Designing a minibinder against a MADF domain-containing protein

The target, from Acanthoscelides obtectus: MNHLKIDTELLISAIESKNCIWDIACDEYKNRDIKNAAFLEVAAVVVHEFDRLSEKEKHETVLLIQKRWKTARDAYVRDRAKL

The starting binder, 92 residues long: MFRRFVEQLREILRELREEEERAGRGSRRASVRRLRAIRRRFFRVARGVLRARDEAGNNITPEDMEELDEVDELMDAILEEYAVVSRRIRRQ

Predicted structure:
Amino acid sequence: MNHLKIDTELLISAIESKNCIWDIACDEYKNRDIKNAAFLEVAAVVVHEFDRLSEKEKHETVLLIQKRWKTARDAYVRDRAKL
Amino acid sequence: MFRRFVEQLREILRELREEEERAGRGSRRASVRRLRAIRRRFFRVARGVLRARDEAGNNITPEDMEELDEVDELMDAILEEYAVVSRRIRRQ
């Protein structure tokens, strides 16, 4: 899964369409279950044949997408810099 | 490598603070239009940051890390301010 190529333009467009992921004024933003479901929908859009992945692979892929969104704002680089 | 994104995000945050000051004064439709434009610019910058990160790969310098830290802080501040402005416009 760590070799998965994700189209940046498609990823950001999918996230923008899911207000609960980024819109703090939205009530759904506070709901972890709604946000997790939104990230599953993003994964289905941006990951080729996502529905054919095992449940473990789907979980790991969703975590990568969540990290990619947060890492776009620097999280991945910070983790490496801590060393 | 990421300084241009820092500068664009600072401009976005400044514009949001100006919108907060304008909220409740003047046209609500104009405020909504400007807020939507600010949102589009924010996500355009986010795409640019991700693309630049992808192009850099593992060749990120310490200076780049500092700039990315500021990008992260600015993006968080923008989303918080966007919510403040959005709520004020909706409750008019």

The binder's second helix covers a largely hydrophobic target patch formed by I12, W22, W69 and A72, bordered by the charged E9, E16 and R68. Its third helix runs past the target's R73 and W22 to a loop carrying I24 and A25. All structures and binding outcomes here are computed, not measured.

Each step alters the template, the best design so far. Substituted residues are always the binder's, and the residues they touch are the target's.

Step 1. The substitutions are A to E at position 23, F to L at 42, M to L at 75 and R to Q at 87. A23 and F42 make no steady contact, M75 grazes A72 and R73, and R87 rests on A25 while hydrogen-bonding to the I24 backbone. On this prediction, binding would be much weaker. No reliable pose emerges. Glutamine may be too short for that hydrogen bond, though any of the four could be responsible.

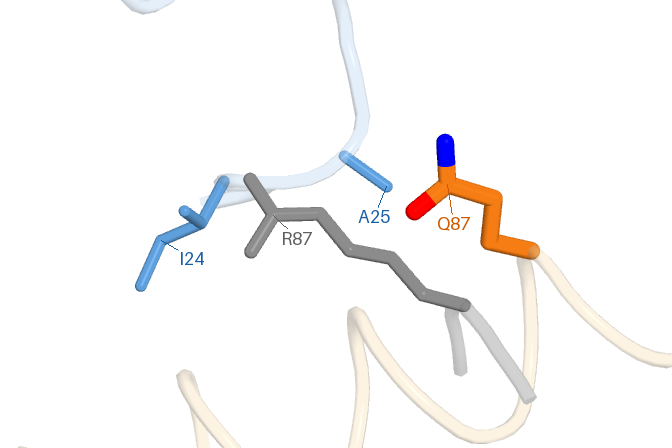
R to Q at position 87 near target I24 and A25, with the old side chain gray, the new one orange and target residues blue. Dashes in these pictures mark polar contacts in a single prediction; a bond that most other predictions lack is treated as absent in the text.

Step 2. D to E at position 76 lengthens the salt-bridge partner of target R73, and A to D at 83 alters a residue lying against I24 and A25. The variant's predicted grip is far looser, and its placement is uncertain. A carboxylate pressed against nonpolar side chains would shed water without compensation, which is one plausible cause.

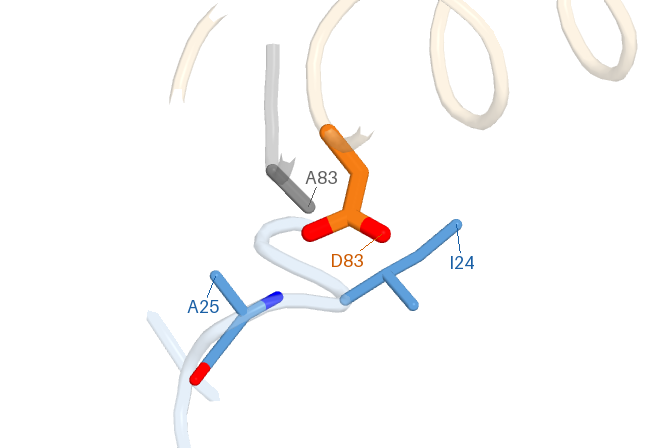
A to D at position 83, beside target I24 and A25.

Step 3. D to S at position 54 accompanies Y to F at 82. D54 hydrogen-bonds to T8 and pairs with R68, while Y82 leans on W22. The short version: likely much worse binding. The model cannot settle on a complex. Serine cannot form the salt bridge, though the missing tyrosine hydroxyl may also matter.

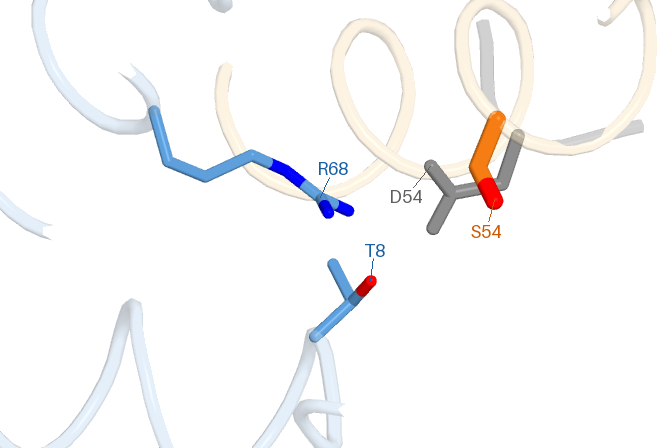
D to S at position 54, overlaid on the earlier pose, with target T8 and R68.

Step 4. F to K at position 43 comes with L to F at 79. F43 nestles among I12, E16, W22 and W69, and L79 touches W22. In a word, the prediction is worse, and by a wide margin. No trustworthy arrangement is found. Lysine probably suits this greasy patch poorly, even with the target's E16 nearby.

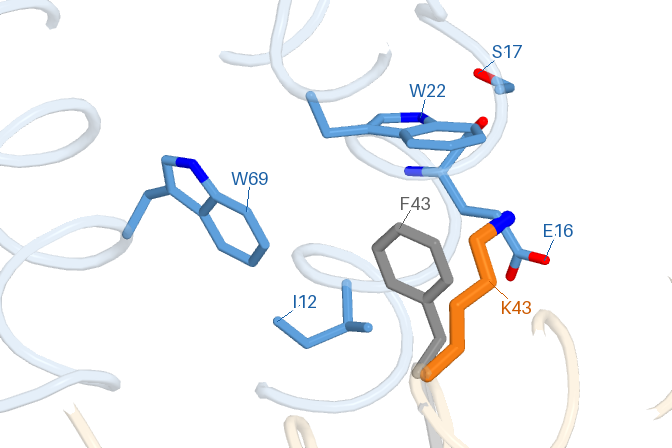
F to K at position 43, overlaid on the earlier pose, among target I12, E16, W22 and W69.

Step 5. The substitutions are A to Q at position 83, which sits against I24 and A25, and R to I at 90, which brushes A25. One would expect this variant to bind far more weakly than the template. Its docking is unresolved. Glutamine is uncharged, so crowding against the target loop may be the trouble.

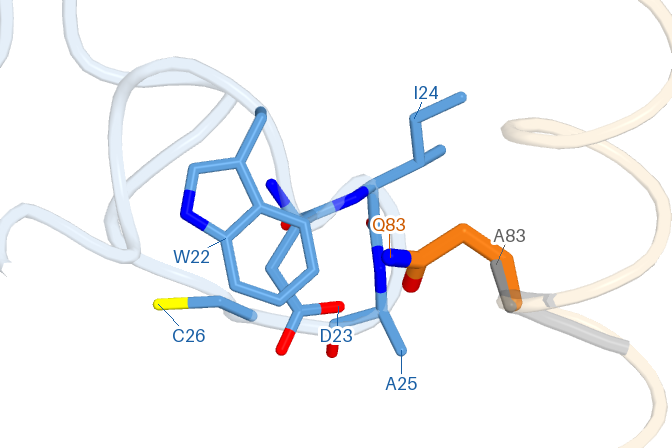
A to Q at position 83, overlaid on the earlier pose, near target W22 through C26.

Step 6. This step makes R to M at position 53, N to S at 58, D to A at 69 and A to G at 83. R53 skims T71, A72, D74, Y76 and V77, N58 hydrogen-bonds to R80, D69 has no steady partner, and A83 meets I24 and A25. Against the target, the variant shows a predicted loss in affinity. M53 settles on T71 and D74, S58 loses R80, A69 grazes A72, and G83 only skims the loop. The binder shifts, separating its D72 and D76 from target R73 and breaking its R87 hydrogen bond. These losses probably outweigh the new packing.

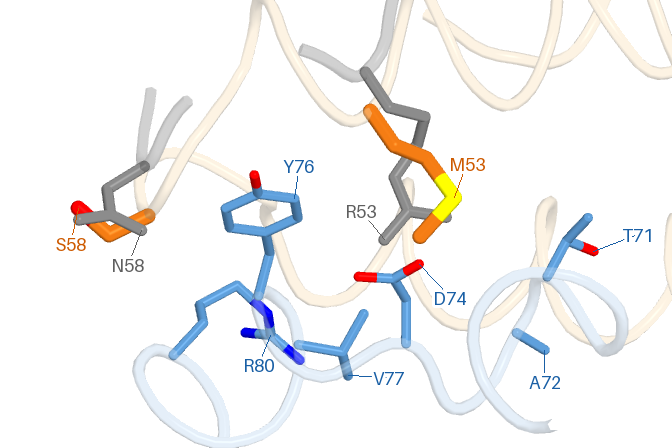
R to M at position 53 and N to S at 58, with target T71, D74 and R80 among the neighbors.

Step 7. R to M at position 39 is paired with R to M at 53. R39 forms a salt bridge with E16 and lies on W22, while R53 has only glancing contacts. On this prediction, binding would weaken greatly. No dependable pose remains. Since M53 still allowed docking in step 6, suspicion falls on the lost charge at 39.

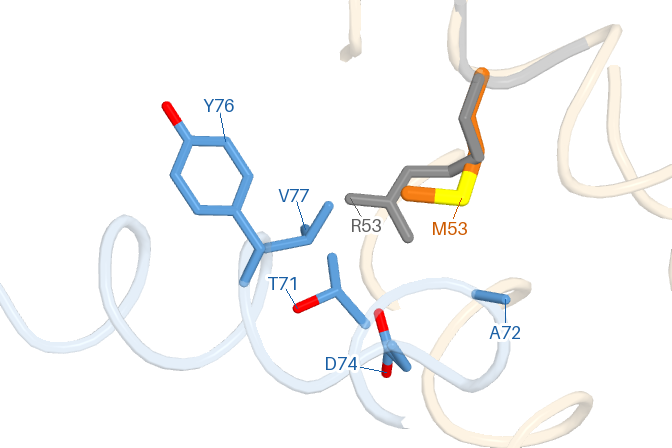
R to M at position 53, overlaid on the earlier pose, near target T71, A72, D74, Y76 and V77.

Step 8. The substitutions are F to W at position 43, R to Y at 51, D to N at 69 and Y to V at 82. F43 fills the hydrophobic patch, R51 grazes T8 and E9, D69 lacks a steady contact, and Y82 touches W22. The modelled grip is much looser, with no convincing placement. Tryptophan may overfill the patch, or valine may fall short of the target's W22.

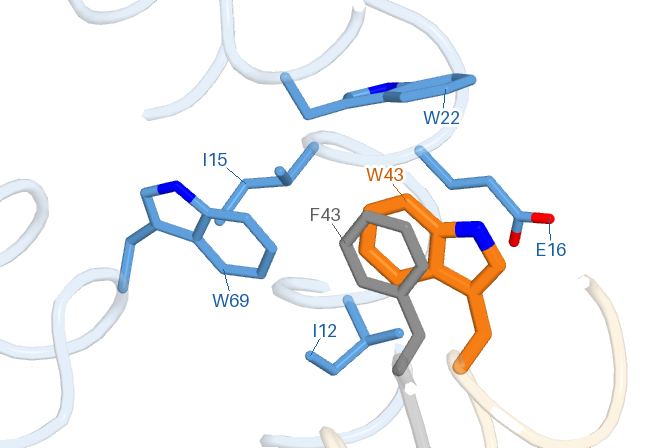
F to W at position 43, among target I12, I15, E16, W22 and W69.

Step 9. V to A at position 49 trims a residue just reaching A72, and A to M at 83 enlarges the one against I24 and A25. The short version: binding is predicted to be far worse. The complex is poorly defined. Charged, polar and hydrophobic enlargements at 83 have now all fared badly, suggesting limited room, although none was tested alone.

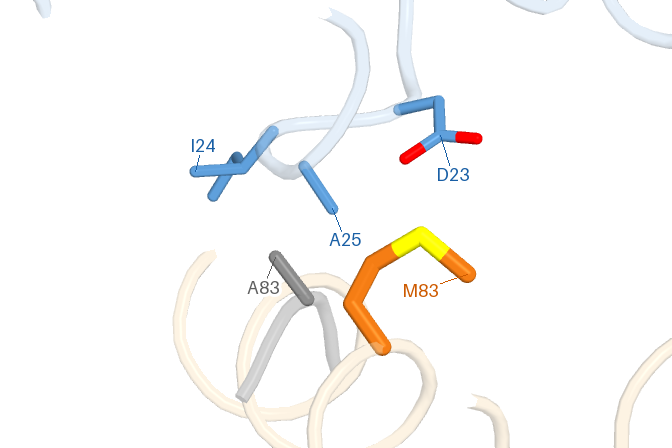
A to M at position 83, beside target D23, I24 and A25.

Step 10. This step combines F to L at position 43, L to F at 50, L to F at 68 and D to S at 72. F43 occupies the hydrophobic patch, L50 touches T8, I12, R68 and A72, L68 has no steady partner, and D72 lies against R73 and D74. The predicted verdict is much worse, and the binder finds no clear seat. Shrinking 43 while enlarging 50 may spoil the fit despite preserving hydrophobicity.

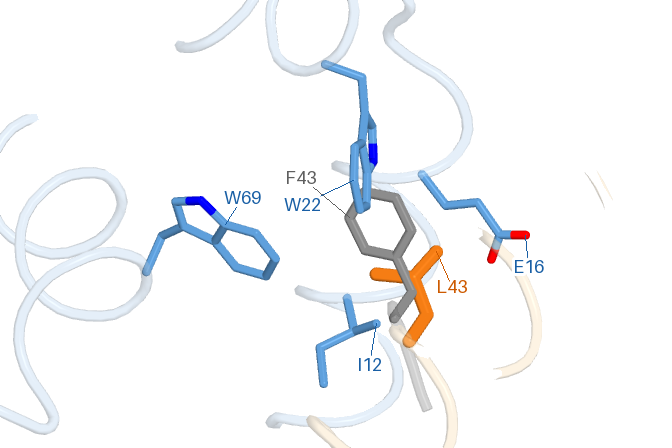
F to L at position 43, among target I12, E16, W22 and W69.

Step 11. R to Y at position 53 joins L to I at 79. R53 lightly touches the stretch from T71 to V77, and L79 rests on W22. One would expect far weaker binding. Without a credible pose, contacts cannot explain the result, though a rigid ring or a branch near the backbone could disturb packing.

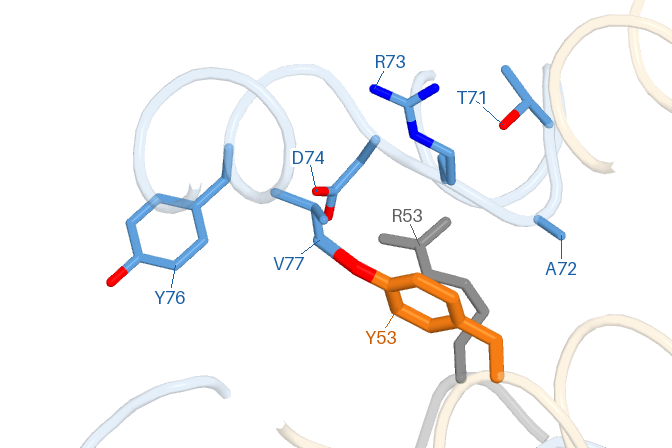
R to Y at position 53, near target T71 through D74, Y76 and V77.

Step 12. The substitutions are V to F at position 49, which grazes target A72, and D to W at 72, which meets R73 and D74. The computed result is a large loss in affinity. The binding geometry is left in doubt. Two bulky rings may simply hold the helices off the target.

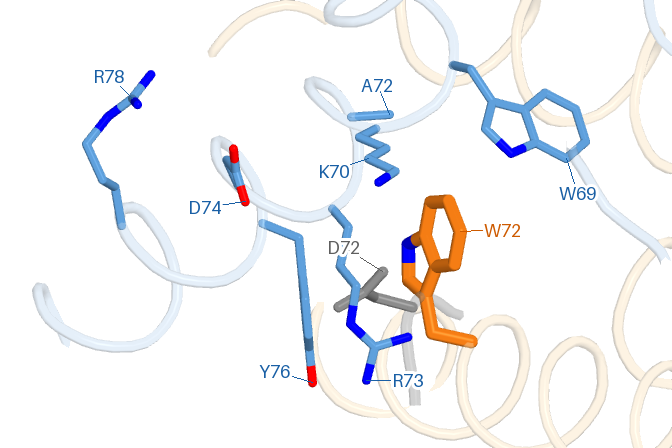
D to W at position 72, with target W69, K70, R73 and D74 among the neighbors.

Step 13. R to A at position 47 comes with Y to H at 82. R47 lies across E9 and I12, and Y82 against W22. On this prediction, binding would be stronger, and the variant becomes the template. A47 keeps I12 but gives up E9, while H82 still touches W22. Smaller side chains may let the helices seat more comfortably, but the contacts show no clear cause.

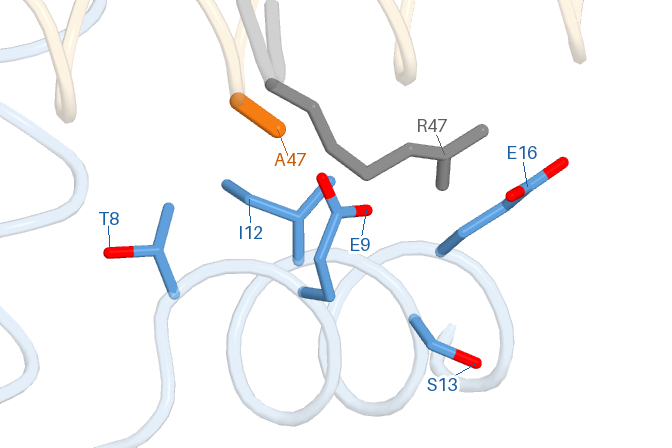
R to A at position 47, near target E9, I12 and E16.

Step 14. R to Y at position 39 replaces the partner of E16 and W22, and D to E at 72 lengthens the neighbor of R73 and D74. The predicted grip is far looser than the new template's. The binder adopts a different pose, with Y39 on W22 and W69, and E72 hydrogen-bonding to T8 and pairing with R68. As in step 7, losing the salt bridge to E16 may remove an anchor.

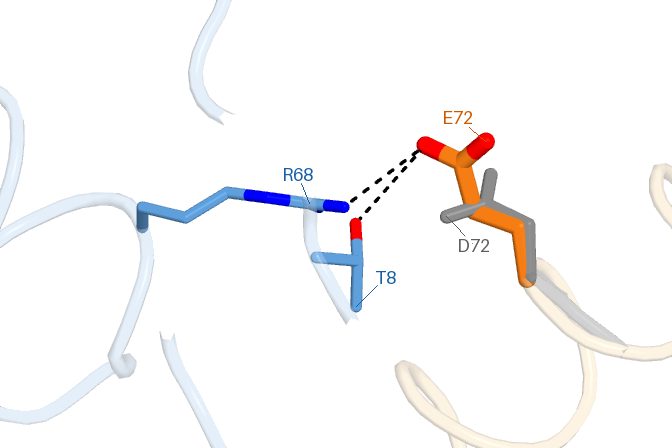
D to E at position 72 with target T8 and R68, the old binder overlaid on the new pose.

Step 15. D to E at position 72 is now paired with M to K at 75. D72 touches R73 and D74, and M75 lies on A72 and R73. The short version: likely no real change in binding, so the template stays. E72 meets K70 and K75 hydrogen-bonds to the W69 backbone, perhaps offsetting the lost salt bridge between binder D76 and target R73. That E72 is tolerated here further implicates position 39 in step 14.

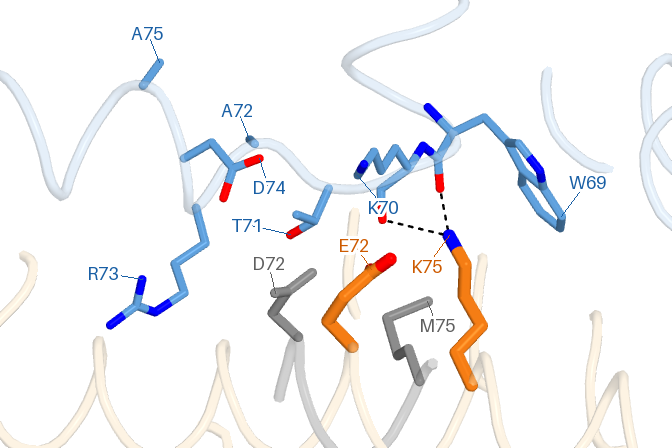
D to E at position 72 and M to K at 75, along target W69 through A75.

Step 16. The substitutions are I to L at position 38, R to Q at 51, D to A at 72 and M to Q at 75. I38 has no steady contact, R51 now forms a salt bridge with E9, D72 touches R73 and D74, and M75 touches A72 and R73. In a word, the prediction is better, and all four are kept. L38 stays clear of the target, Q51 rests on T8, and the new alanine meets target A75. Q75 keeps R73 and hydrogen-bonds to the target's A72 backbone. Binder R53 and D69 gain hydrogen bonds to the backbone of target D74 and Y76 respectively, and binder M65 reaches Y76, though binder L50 loses I12. Removing an acid beside target D74 may permit a closer approach, but no single substitution can be credited.

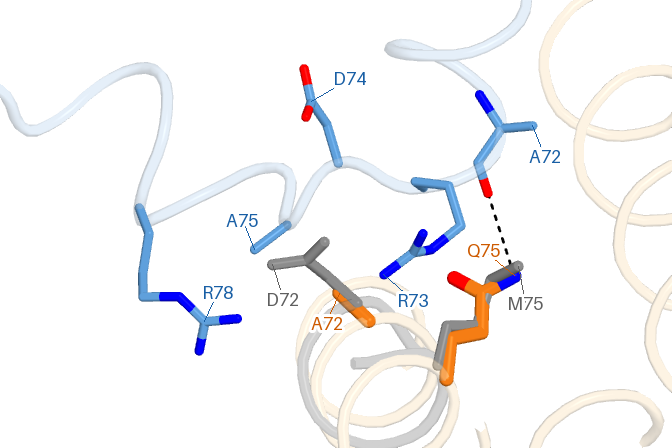
D to A at position 72 and M to Q at 75, with target A72 through A75 and R78.

The best design carries the substitutions from steps 13 and 16. It has a confidently modelled interface and is predicted to bind far better than the starting binder.

Its sequence: MFRRFVEQLREILRELREEEERAGRGSRRASVRRLRALRRRFFRVAAGVLQARDEAGNNITPEDMEELDEVAELQDAILEEHAVVSRRIRRQ

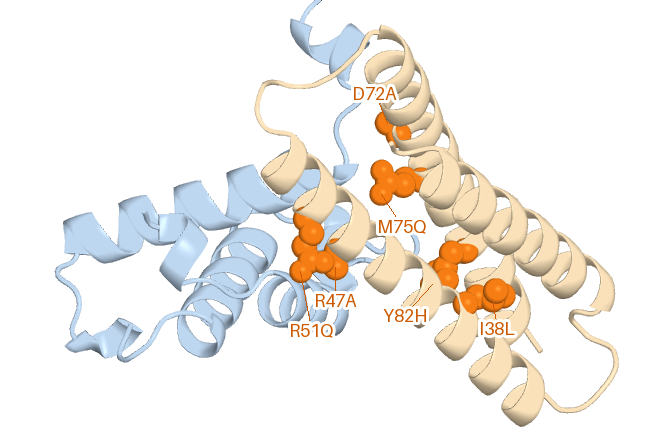
The final complex, with the target pale blue, the binder pale orange and side chains that differ from the start as orange spheres.

The predictions favor a hydrophobic center, with binder F43 on the target's I12, W22 and W69, and binder L50 against T8, R68 and A72. Around it, they favor complementary charges: binder R39 for target E16, D54 for R68, D76 for R73 and E73 for R78. Binder R53, D69, Q75, R87 and R90 supply polar groups that hydrogen-bond to the target's backbone. Alanine appears to suit positions 47, 72 and 83, and histidine at 82 keeps contact with target W22.

The predictions argue against enlarging position 83, removing the positive charge at 39 or the negative charge at 54, replacing F43, and putting bulky rings at 49, 50, 53 or 72. Because every step changed several residues, these preferences remain inferences.